# Mutating an antibody Fv against a bacterial four-helix bundle protein

The target was a bacterial four-helix bundle protein: MKLDEFGALIKANELFDLVVEDILALERSFGIRRLADQQVGTADFIAANIEEGYGRGSQRVYAQFLIIARGSAQETKGPYGRMKHWFSAEKIEARQSLCDEIIGILTATITTLKSK

The starting Fv, numbered sequentially along each chain, was: VH: QVQLVQSGAEVKKPGASVKVSCKASGYDFLENLIHWVRQAPGQGLEWMGRIDQDTDKTKYAPRLQDRVTMTRDTSTSTVYMELSSLRSEDTAVYYCARSGNPRFAYWGQGTTVTVSS VL: DVVMTQSPLSLPVTLGQPASISCKSSQSLLFYRKINALNWFQQRPGQSPRRLIYWGSRRDSGVPDRFSGSGSGTDFTLKISRVEAEDVGVYYCMQSLEPPLTFGQGTRLEIK

A model of the two together, with the target as the first chain:
């Protein structure tokens, strides 16, 4: 499978763009700046780890990087639950649901790679 | 497809108010902010403010904050911009634009507001 | 307020030739790594603004690849590699990092 057709990477890039826009919309509000900076970084690391694992060329190493990417998806998901003062419950759930989709795809892919 | 459709042209006298509507369709209305930008004849673009339709929070340009009010009606997916105490320099085309991914990709068709004595 | 300064303000160009528009901000627009809160818009005569470039350099969907954005921090450039007749209009940069959001003065591109 070509990397640019991998559903987890497609969704991770979509999530990153959404997180960037969510955080830009906060307009550097005091009291959320540190969380906002971390949120963009953890979202970025999902795609970054998928890409790095693919670039290493080994299925074993690829699986290891996908495990790290899945961790980053969890770390992106959690902080949205603490953003209820800035975002609606509907937006928070949409972002957390997208994280869960990514986690599911990565989990299935990791299982497949390890069974070889 | 994303669309922002604005109300029709308005002619007002100085001291009056104007309320321009912006109806959104083709996306989840609550996902993105709506910004208002105006352009006086022959002039550049001036940001007026934005509303977060999800939380109902607003931010206005300091030059206009005493005269501008932005509201929304989630049942009709419509945002409103009201400018009070109109002056001749408020004559402009008023645009709504969607924030989101990506920001400012979608603009309304513009509403001409003419303020004349 | 962040001041956005464009140059030139008037840009006559021969069809098929390149064009370049500069935009400078009074403070850094860098948000995250290579993402700058800087946008480029095209306004054709009688039309609403159309976004061309966002985040400093990312081209919008449906924008021809002859348009490119570059720069970071305080200095940004919009380039058109080969100007076509449909490119006539006014080009604006806009910062979206800190309110009030602010635009450059505009650059009028005309075919000479």
């Amino acid at each position: 499978m070509k990397l640019d057709e991998f559903g987890a990477l497609i969704k991770a890039n979509e999530l990153f763009d959404l997180v960037v826009e969510d955080i830009l919309a906060l307009e550097r509000s005091f009291g959320i700046r540190r969380l906002a900076d971390q949120q963009v970084g953890t979202a970025d690391f999902i795609a970054a780890n998928i890409e790095e694992g693919y670039g290493r060329g080994s299925q074993r190493v690829y699986a290891q990087f996908l495990i790290i990417a899945r961790g980053s998806a969890q770390e992106t998901k959690g902080p949205y639950g603490r953003m209820k003062h800035w975002f609606s419950a509907e937006k928070i759930e949409a972002r957390q649901s997208l994280c869960d989709e990514i986690i599911g795809i990565l989990t299935a892919t990791i299982t497949t790679l390890k069974s070889k | 497809q994303v669309q922002l459709v604005q109300s029709g042209a308005e002619v007002k006298k100085p001291g009056a108010s104007v309320k321009v509507s912006c109806k959104a369709s083709g996306y989840d209305f609550l996902e993105n902010l709506i910004h208002w930008v105006r352009q006086a004849p022959g002039q550049g673009l001036e940001w007026m403010g934005r509303i977060d339709q999800d939380t109902d929070k607003t931010k206005y340009a300091p030059r206009l904050q005493d005269r501008v009010t932005m509201t929304r009606d989630t049942s009709t997916s419509t945002v409103y911009m009201e400018l009070s105490s109109l002056r001749s320099e408020d004559t402009a085309v008023y645009y709504c634009a969607r924030s989101g991914n990506p920001r400012f990709a979608y603009w309304g068709q513009g509403t001409t507001v003419t303020v004349s004595s | 307020d962040v001041v956005m300064t464009q140059s030139p303000l008037s840009l006559p160009v021969t069809l098929g030739q390149p064009a370049s528009i500069s935009c400078k901000s009074s403070q850094s627009l860098l948000f995250y790594r290579k993402i700058n809160a800087l946008n480029w818009f095209q306004q054709r005569p009688g039309q609403s603004p159309r976004r061309l470039i966002y985040w400093g350099s990312r081209r919008d969907s449906g924008v021809p690849d002859r348009f490119s954005g570059s720069g970071s921090g305080t200095d940004f450039t919009l380039k058109i590699s080969r100007v076509e007749a449909e490119d006539v209009g006014v080009y604006y940069c806009m910062q979206s990092l800190e309110p009030p959001l602010t635009f450059g003065q505009g650059t009028r591109l005309e075919i000479k």

Every structure and effect described here was computed, not measured.

## Trial 1: light-chain Y32D and W55V

Light-chain Y32 in CDR-L1 lay against target F16, V40, G41 and D44, hydrogen-bonding to D44. Light-chain W55 in CDR-L2 covered target D17, V20 and E21, hydrogen-bonding to E21. With Y32D and W55V, the predicted interaction was severely undermined, and the starting design remained the current lead.

The variant could not be placed reliably. Both mutations removed aromatic surface, and the aspartate may also have repelled target D44.

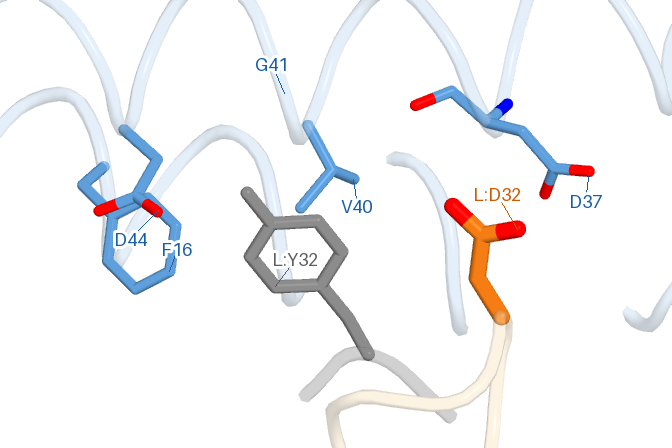
Light-chain Y32D laid onto the earlier pose near target F16, V40 and D44, with the old side chain gray, the new one orange and target residues blue. These views use one predicted model apiece and draw its polar contacts as dashes; the description keeps to bonds found in a majority of the models.

## Trial 2: heavy-chain L30F and light-chain R33K

Heavy-chain L30 in CDR-H1 had no consistent target contact, while light-chain R33 in CDR-L1 formed a salt bridge with target D44. Swapping in L30F and R33K made the Fv a stronger predicted binder, and this variant became the current lead.

The phenylalanine grazed target S88, and the lysine kept the salt bridge. Either mutation, or both, could have supplied the gain.

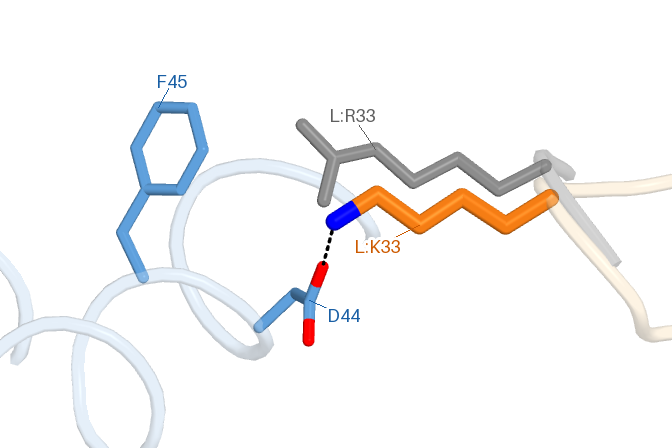
Light-chain R33K beside target D44 and F45.

## Trial 3: heavy-chain E31D

Heavy-chain E31 in CDR-H1 made a backbone hydrogen bond to target K91. For E31D, the predicted outcome was essentially no change in affinity, and the current lead stood.

The shorter aspartate held no lasting contact, while heavy-chain F30 settled against target A94. These changes may have offset each other.

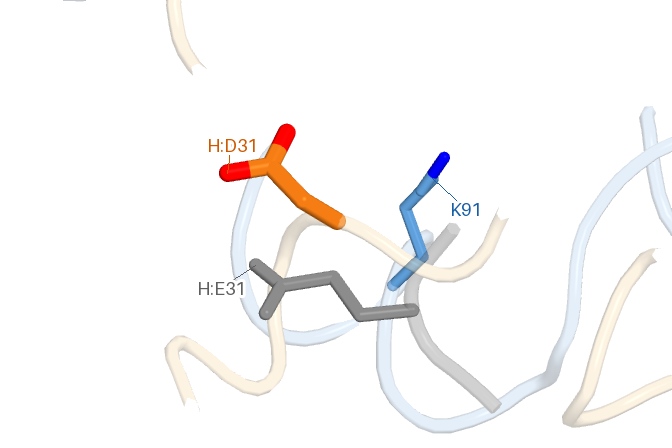
Heavy-chain E31D beside target K91.

## Trial 4: heavy-chain R103Q and light-chain P99L

Heavy-chain R103 in CDR-H3 touched target E21, hydrogen-bonded to the backbone of target L24 and formed a salt bridge with target E27. Light-chain P99 in CDR-L3 also rested against that E27. The R103Q and P99L variant showed roughly unchanged predicted binding and was not kept.

The leucine maintained contact with target E27, but the glutamine only brushed target E21, which also lost its hydrogen bond from light-chain W55. Either the lost interactions mattered little or the leucine compensated.

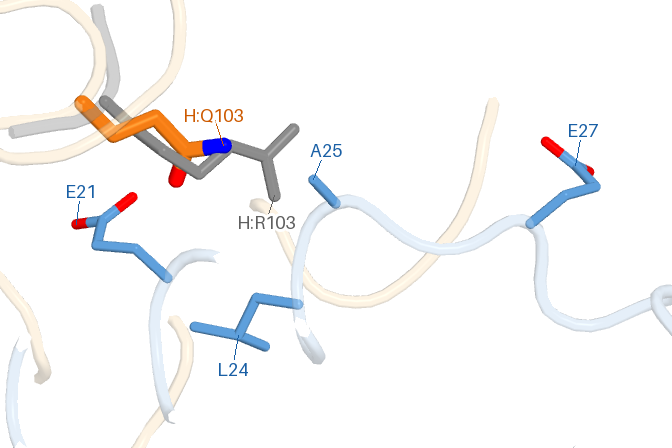
Heavy-chain R103Q near target E21, L24, A25 and E27.

## Trial 5: heavy-chain D54S and N101Q

Heavy-chain D54 in CDR-H2 sat against target S88, and heavy-chain N101 in CDR-H3 against target L18 and E21. The Fv bearing D54S and N101Q was predicted to engage the target about as tightly as the current lead, which was retained.

The serine scarcely reached target S88, while the glutamine preserved the asparagine's contacts. A slightly longer amide apparently fitted without adding much.

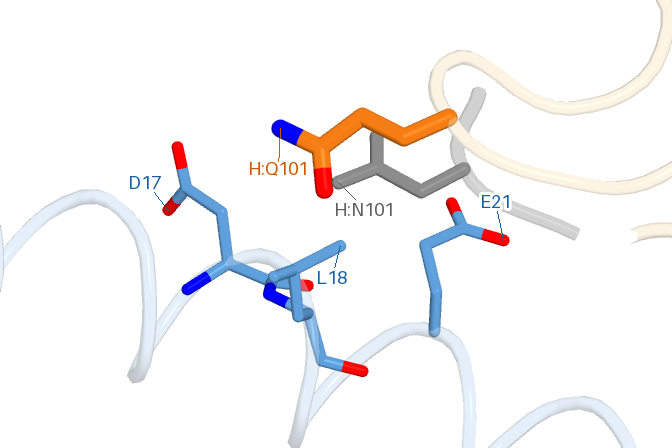
Heavy-chain N101Q near target D17, L18 and E21.

## Trial 6: heavy-chain R50N and light-chain I35Y

Heavy-chain R50 in CDR-H2 formed a salt bridge with target E27, and light-chain I35 in CDR-L1 nestled against target F16 and V20. Due to R50N and I35Y, the modelled interaction was greatly weakened, and the pair was discarded.

No dependable binding arrangement emerged. Asparagine could not replace the positive charge, and tyrosine may have crowded the hydrophobic patch, but their effects were not separated.

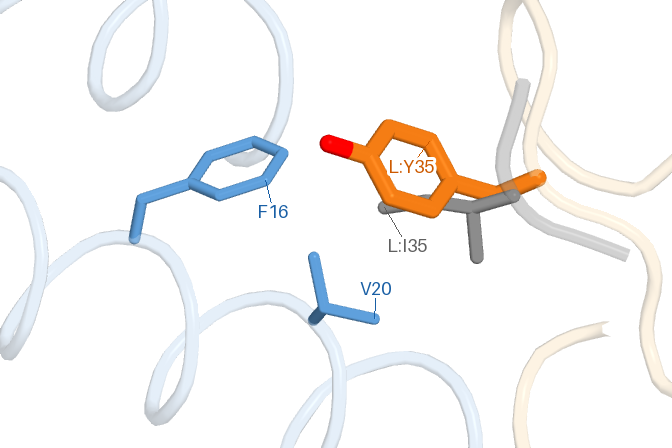
Light-chain I35Y laid onto the earlier pose beside target F16 and V20.

## Trial 7: heavy-chain R50N and light-chain F31M

Heavy-chain R50, the partner of target E27, was now mutated alongside light-chain F31 in CDR-L1, which contacted target V20, I23, L24 and V40. Swapping in R50N and F31M left the Fv a far weaker predicted binder, so neither was kept.

Its position on the target was uncertain. The recurrence of R50N cast suspicion on the missing salt bridge, although a flexible methionine may also have filled the hydrophobic patch less well than a flat ring.

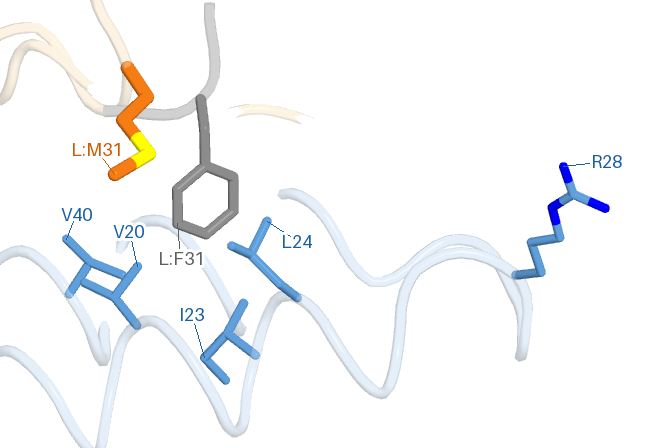
Light-chain F31M near target V20, I23, L24 and V40.

## Trial 8: light-chain F31E and W55H

Light-chain F31 occupied that hydrophobic patch, and light-chain W55 spanned target D17, V20 and E21. For F31E and W55H, the predicted outcome was a large loss of affinity, and the current lead stood.

No contacts could be assigned with confidence. Burying a glutamate among nonpolar side chains was probably costly, and histidine offered less surface than tryptophan.

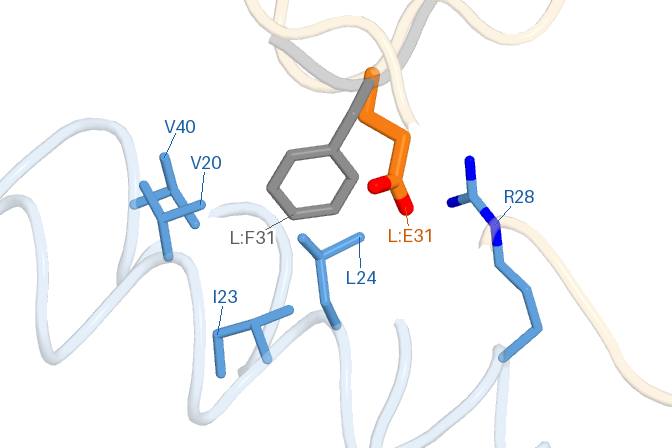
Light-chain F31E laid onto the earlier pose near target V20, I23, L24 and V40.

## Trial 9: light-chain P99V

Light-chain P99 in CDR-L3 rested against target E27. The P99V variant showed improved predicted binding and became the current lead.

Valine kept that contact. On the other chain, heavy-chain K59 gained a salt bridge with target E27 and hydrogen bonds to target S29 and the backbone of target L26. The compact, branched valine may have let the neighbouring loops settle differently. Simply removing proline might not have sufficed, since leucine brought no gain in trial 4, though heavy-chain R103Q complicated that comparison.

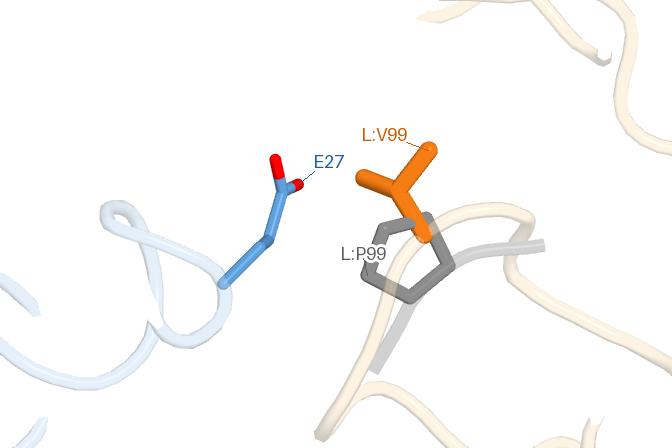
Light-chain P99V beside target E27.

## Trial 10: heavy-chain E31D and N32A

In the current lead, heavy-chain E31 formed a salt bridge with target R95, while its CDR-H1 neighbour N32 had no regular target contact. The Fv bearing E31D and N32A was predicted to engage the target more tightly than the current lead, and replaced it.

The aspartate paired with target K91 instead, and the alanine made no persistent contact. Because E31D alone had been neutral in an earlier background, the alanine may have helped the loop present the shorter acid, but N32A was never tested alone.

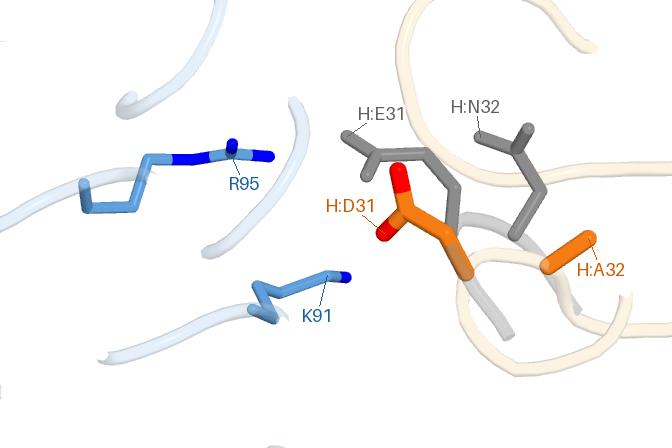
Heavy-chain E31D and N32A near target K91 and R95.

## Trial 11: heavy-chain Q53L and A105F

Neither heavy-chain Q53 in CDR-H2 nor heavy-chain A105 in CDR-H3 consistently touched the target. With Q53L and A105F, the predicted interaction was undermined, and both were dropped.

Neither new side chain engaged the target. Heavy-chain D54 gained hydrogen bonds to target S88 and contact with target K91, but heavy-chain K59 lost its hydrogen bonds to target L26 and S29, and heavy-chain N101 left target L18. The hydrophobic replacements may have shifted the loops.

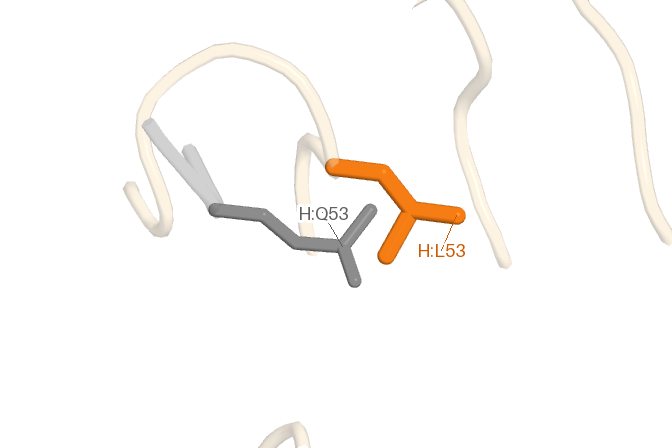
Heavy-chain Q53L, with no target residue close enough to draw.

## Trial 12: light-chain D60S

Light-chain D60 in CDR-L2 had no stable target contact. Swapping in D60S left the Fv a weaker predicted binder, so the aspartate stayed.

The serine likewise found no partner, and heavy-chain D54 gained a hydrogen bond to target S88. The contacts did not explain the loss.

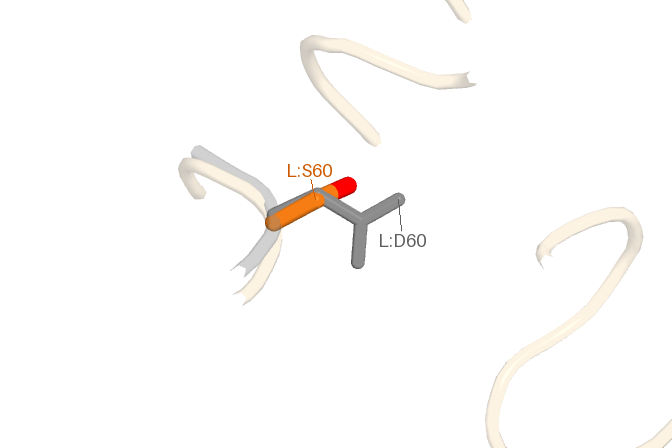
Light-chain D60S, with no target residue within drawing range.

## Trial 13: heavy-chain N101R and light-chain S96G

Heavy-chain N101 lay against target L18, and light-chain S96 in CDR-L3 grazed target L24. For N101R and S96G, the predicted outcome was a loss of affinity, and neither was carried forward.

Both contacts persisted, leaving the cause unclear. Arginine may have sat unfavorably near the positive target K91 and R95, or glycine may have loosened its loop.

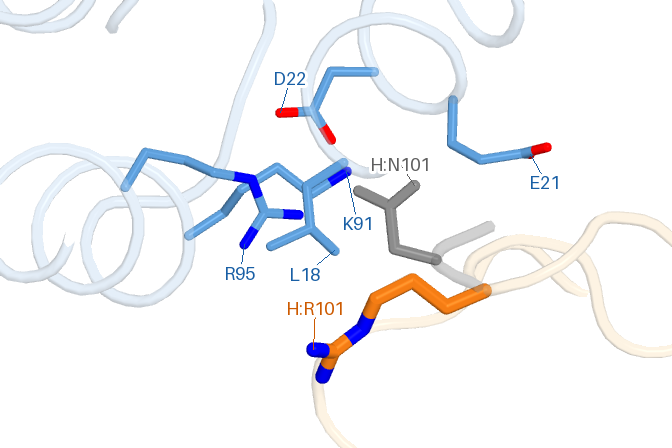
Heavy-chain N101R near target L18, E21, D22, K91 and R95.

## Trial 14: heavy-chain N101Q and light-chain W55M

Heavy-chain N101 touched target L18, while light-chain W55 covered target D17, V20 and E21 and hydrogen-bonded to the last. The N101Q and W55M variant showed sharply reduced predicted binding and was set aside.

The modelled complex was too uncertain to interpret. N101Q had been tolerated in trial 5, making W55M the likelier cause: methionine lacked both the broad ring and its hydrogen-bond donor.

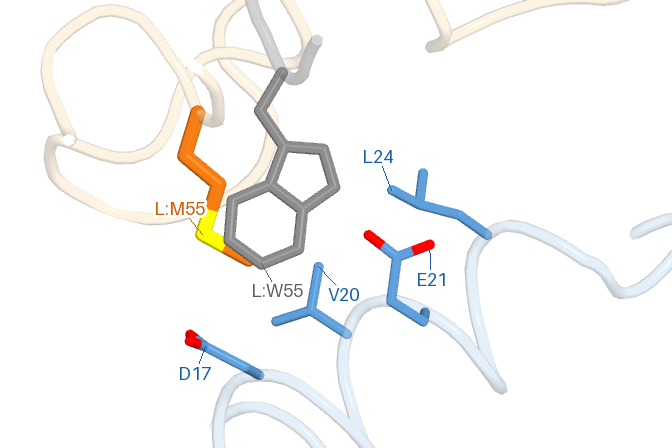
Light-chain W55M near target D17, V20, E21 and L24.

## Trial 15: light-chain A37V

Light-chain A37 in CDR-L1 made only glancing contact with target L24. The Fv bearing A37V was predicted to engage the target far less tightly than the current lead, which was retained.

Both the valine and heavy-chain R103 now pressed against target L24, while heavy-chain K59 lost its hydrogen bonds to target L26 and S29. The extra bulk probably acted as a wedge, adding local contact at the expense of the overall fit.

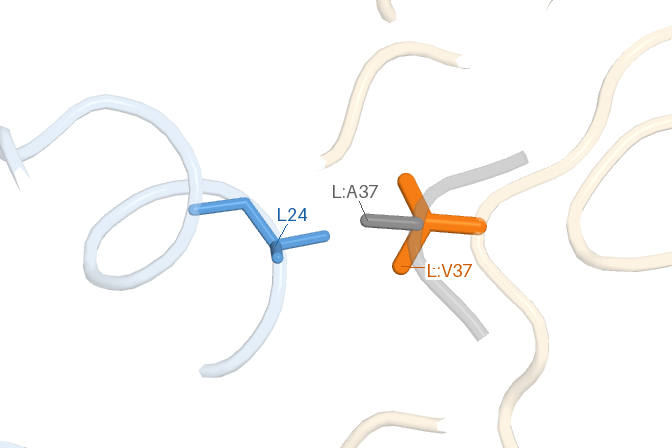
Light-chain A37V beside target L24.

## Trial 16: light-chain L101N

Light-chain L101 in CDR-L3 lightly touched target E27. Due to L101N, the computed interaction was weakened, and the leucine was kept.

Asparagine made the same faint contact, so target contacts offered no explanation. The leucine may have supported packing between the antibody chains, a role poorly suited to a polar amide.

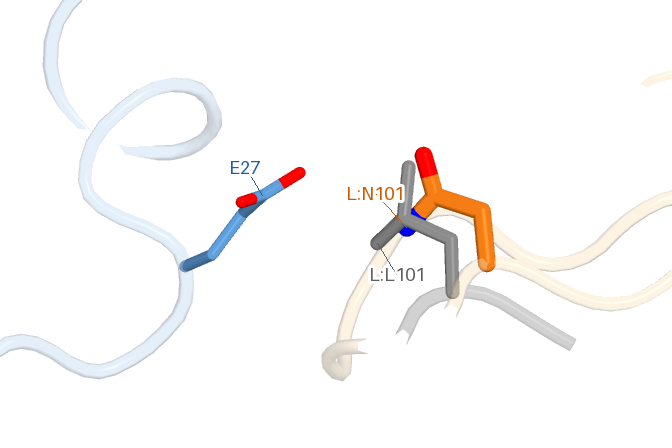
Light-chain L101N beside target E27.

## Trial 17: heavy-chain I34L

Heavy-chain I34 in CDR-H1 had no sustained target contact. Swapping in I34L left the Fv a weaker predicted binder, and the current lead stood.

Leucine also stayed off the target, and a new hydrogen bond from heavy-chain D54 to target S88 did not account for the decline. The altered branching may have disturbed packing beneath the loop.

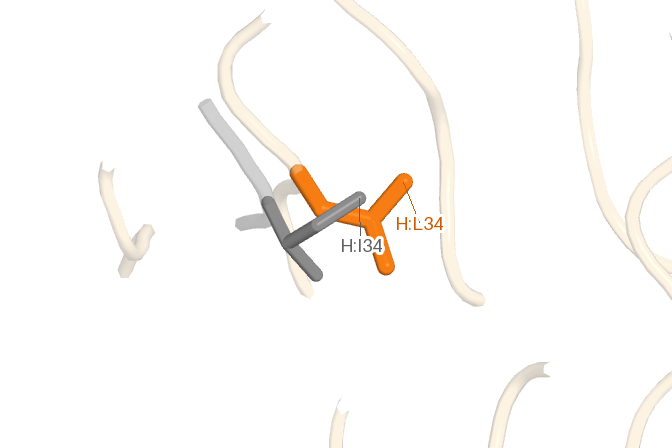
Heavy-chain I34L, with no target residue near enough to show.

## The final design and what the target favors

The best design came from trial 10 and carried heavy-chain L30F, E31D and N32A with light-chain R33K and P99V. Its interface was confidently modelled, and its predicted binding was far better than that of the starting Fv.

Its sequence was: VH: QVQLVQSGAEVKKPGASVKVSCKASGYDFFDALIHWVRQAPGQGLEWMGRIDQDTDKTKYAPRLQDRVTMTRDTSTSTVYMELSSLRSEDTAVYYCARSGNPRFAYWGQGTTVTVSS VL: DVVMTQSPLSLPVTLGQPASISCKSSQSLLFYKKINALNWFQQRPGQSPRRLIYWGSRRDSGVPDRFSGSGSGTDFTLKISRVEAEDVGVYYCMQSLEVPLTFGQGTRLEIK

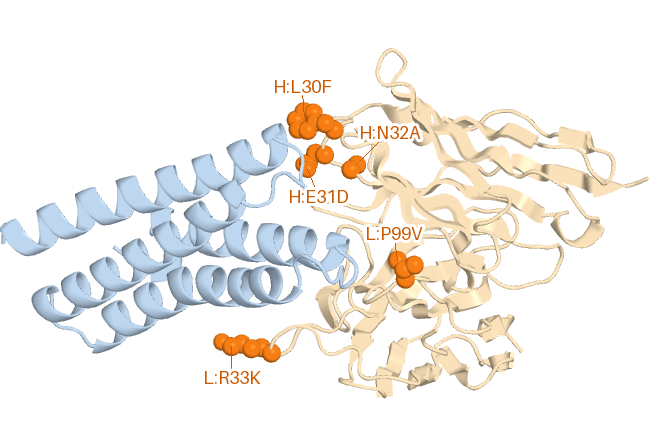
The final complex, with the target pale blue, the binder pale orange and side chains that differ from the start as orange spheres.

The predictions favored aromatic and hydrophobic side chains over the patch formed by target F16, V20, I23, L24 and V40, supplied by light-chain F31, Y32, I35 and W55. The tyrosine and tryptophan also hydrogen-bonded to acids at its edge. Every variant that altered this group fared far worse, although each carried a pair of mutations.

Around that patch, they favored complementary charges. Light-chain K33, R58 and E98 met target D44, D17 and R28 respectively, heavy-chain R50 and K59 met target E27, and heavy-chain D31 met target K91. Valine was preferred to proline at light-chain 99, and either amide appeared acceptable at heavy-chain 101.

The predictions argued against replacing the light-chain aromatics, neutralizing heavy-chain R50 or enlarging light-chain A37. They also favored keeping light-chain D60 and L101 and heavy-chain I34, where mutations lowered predicted binding despite little or no direct contact with the target.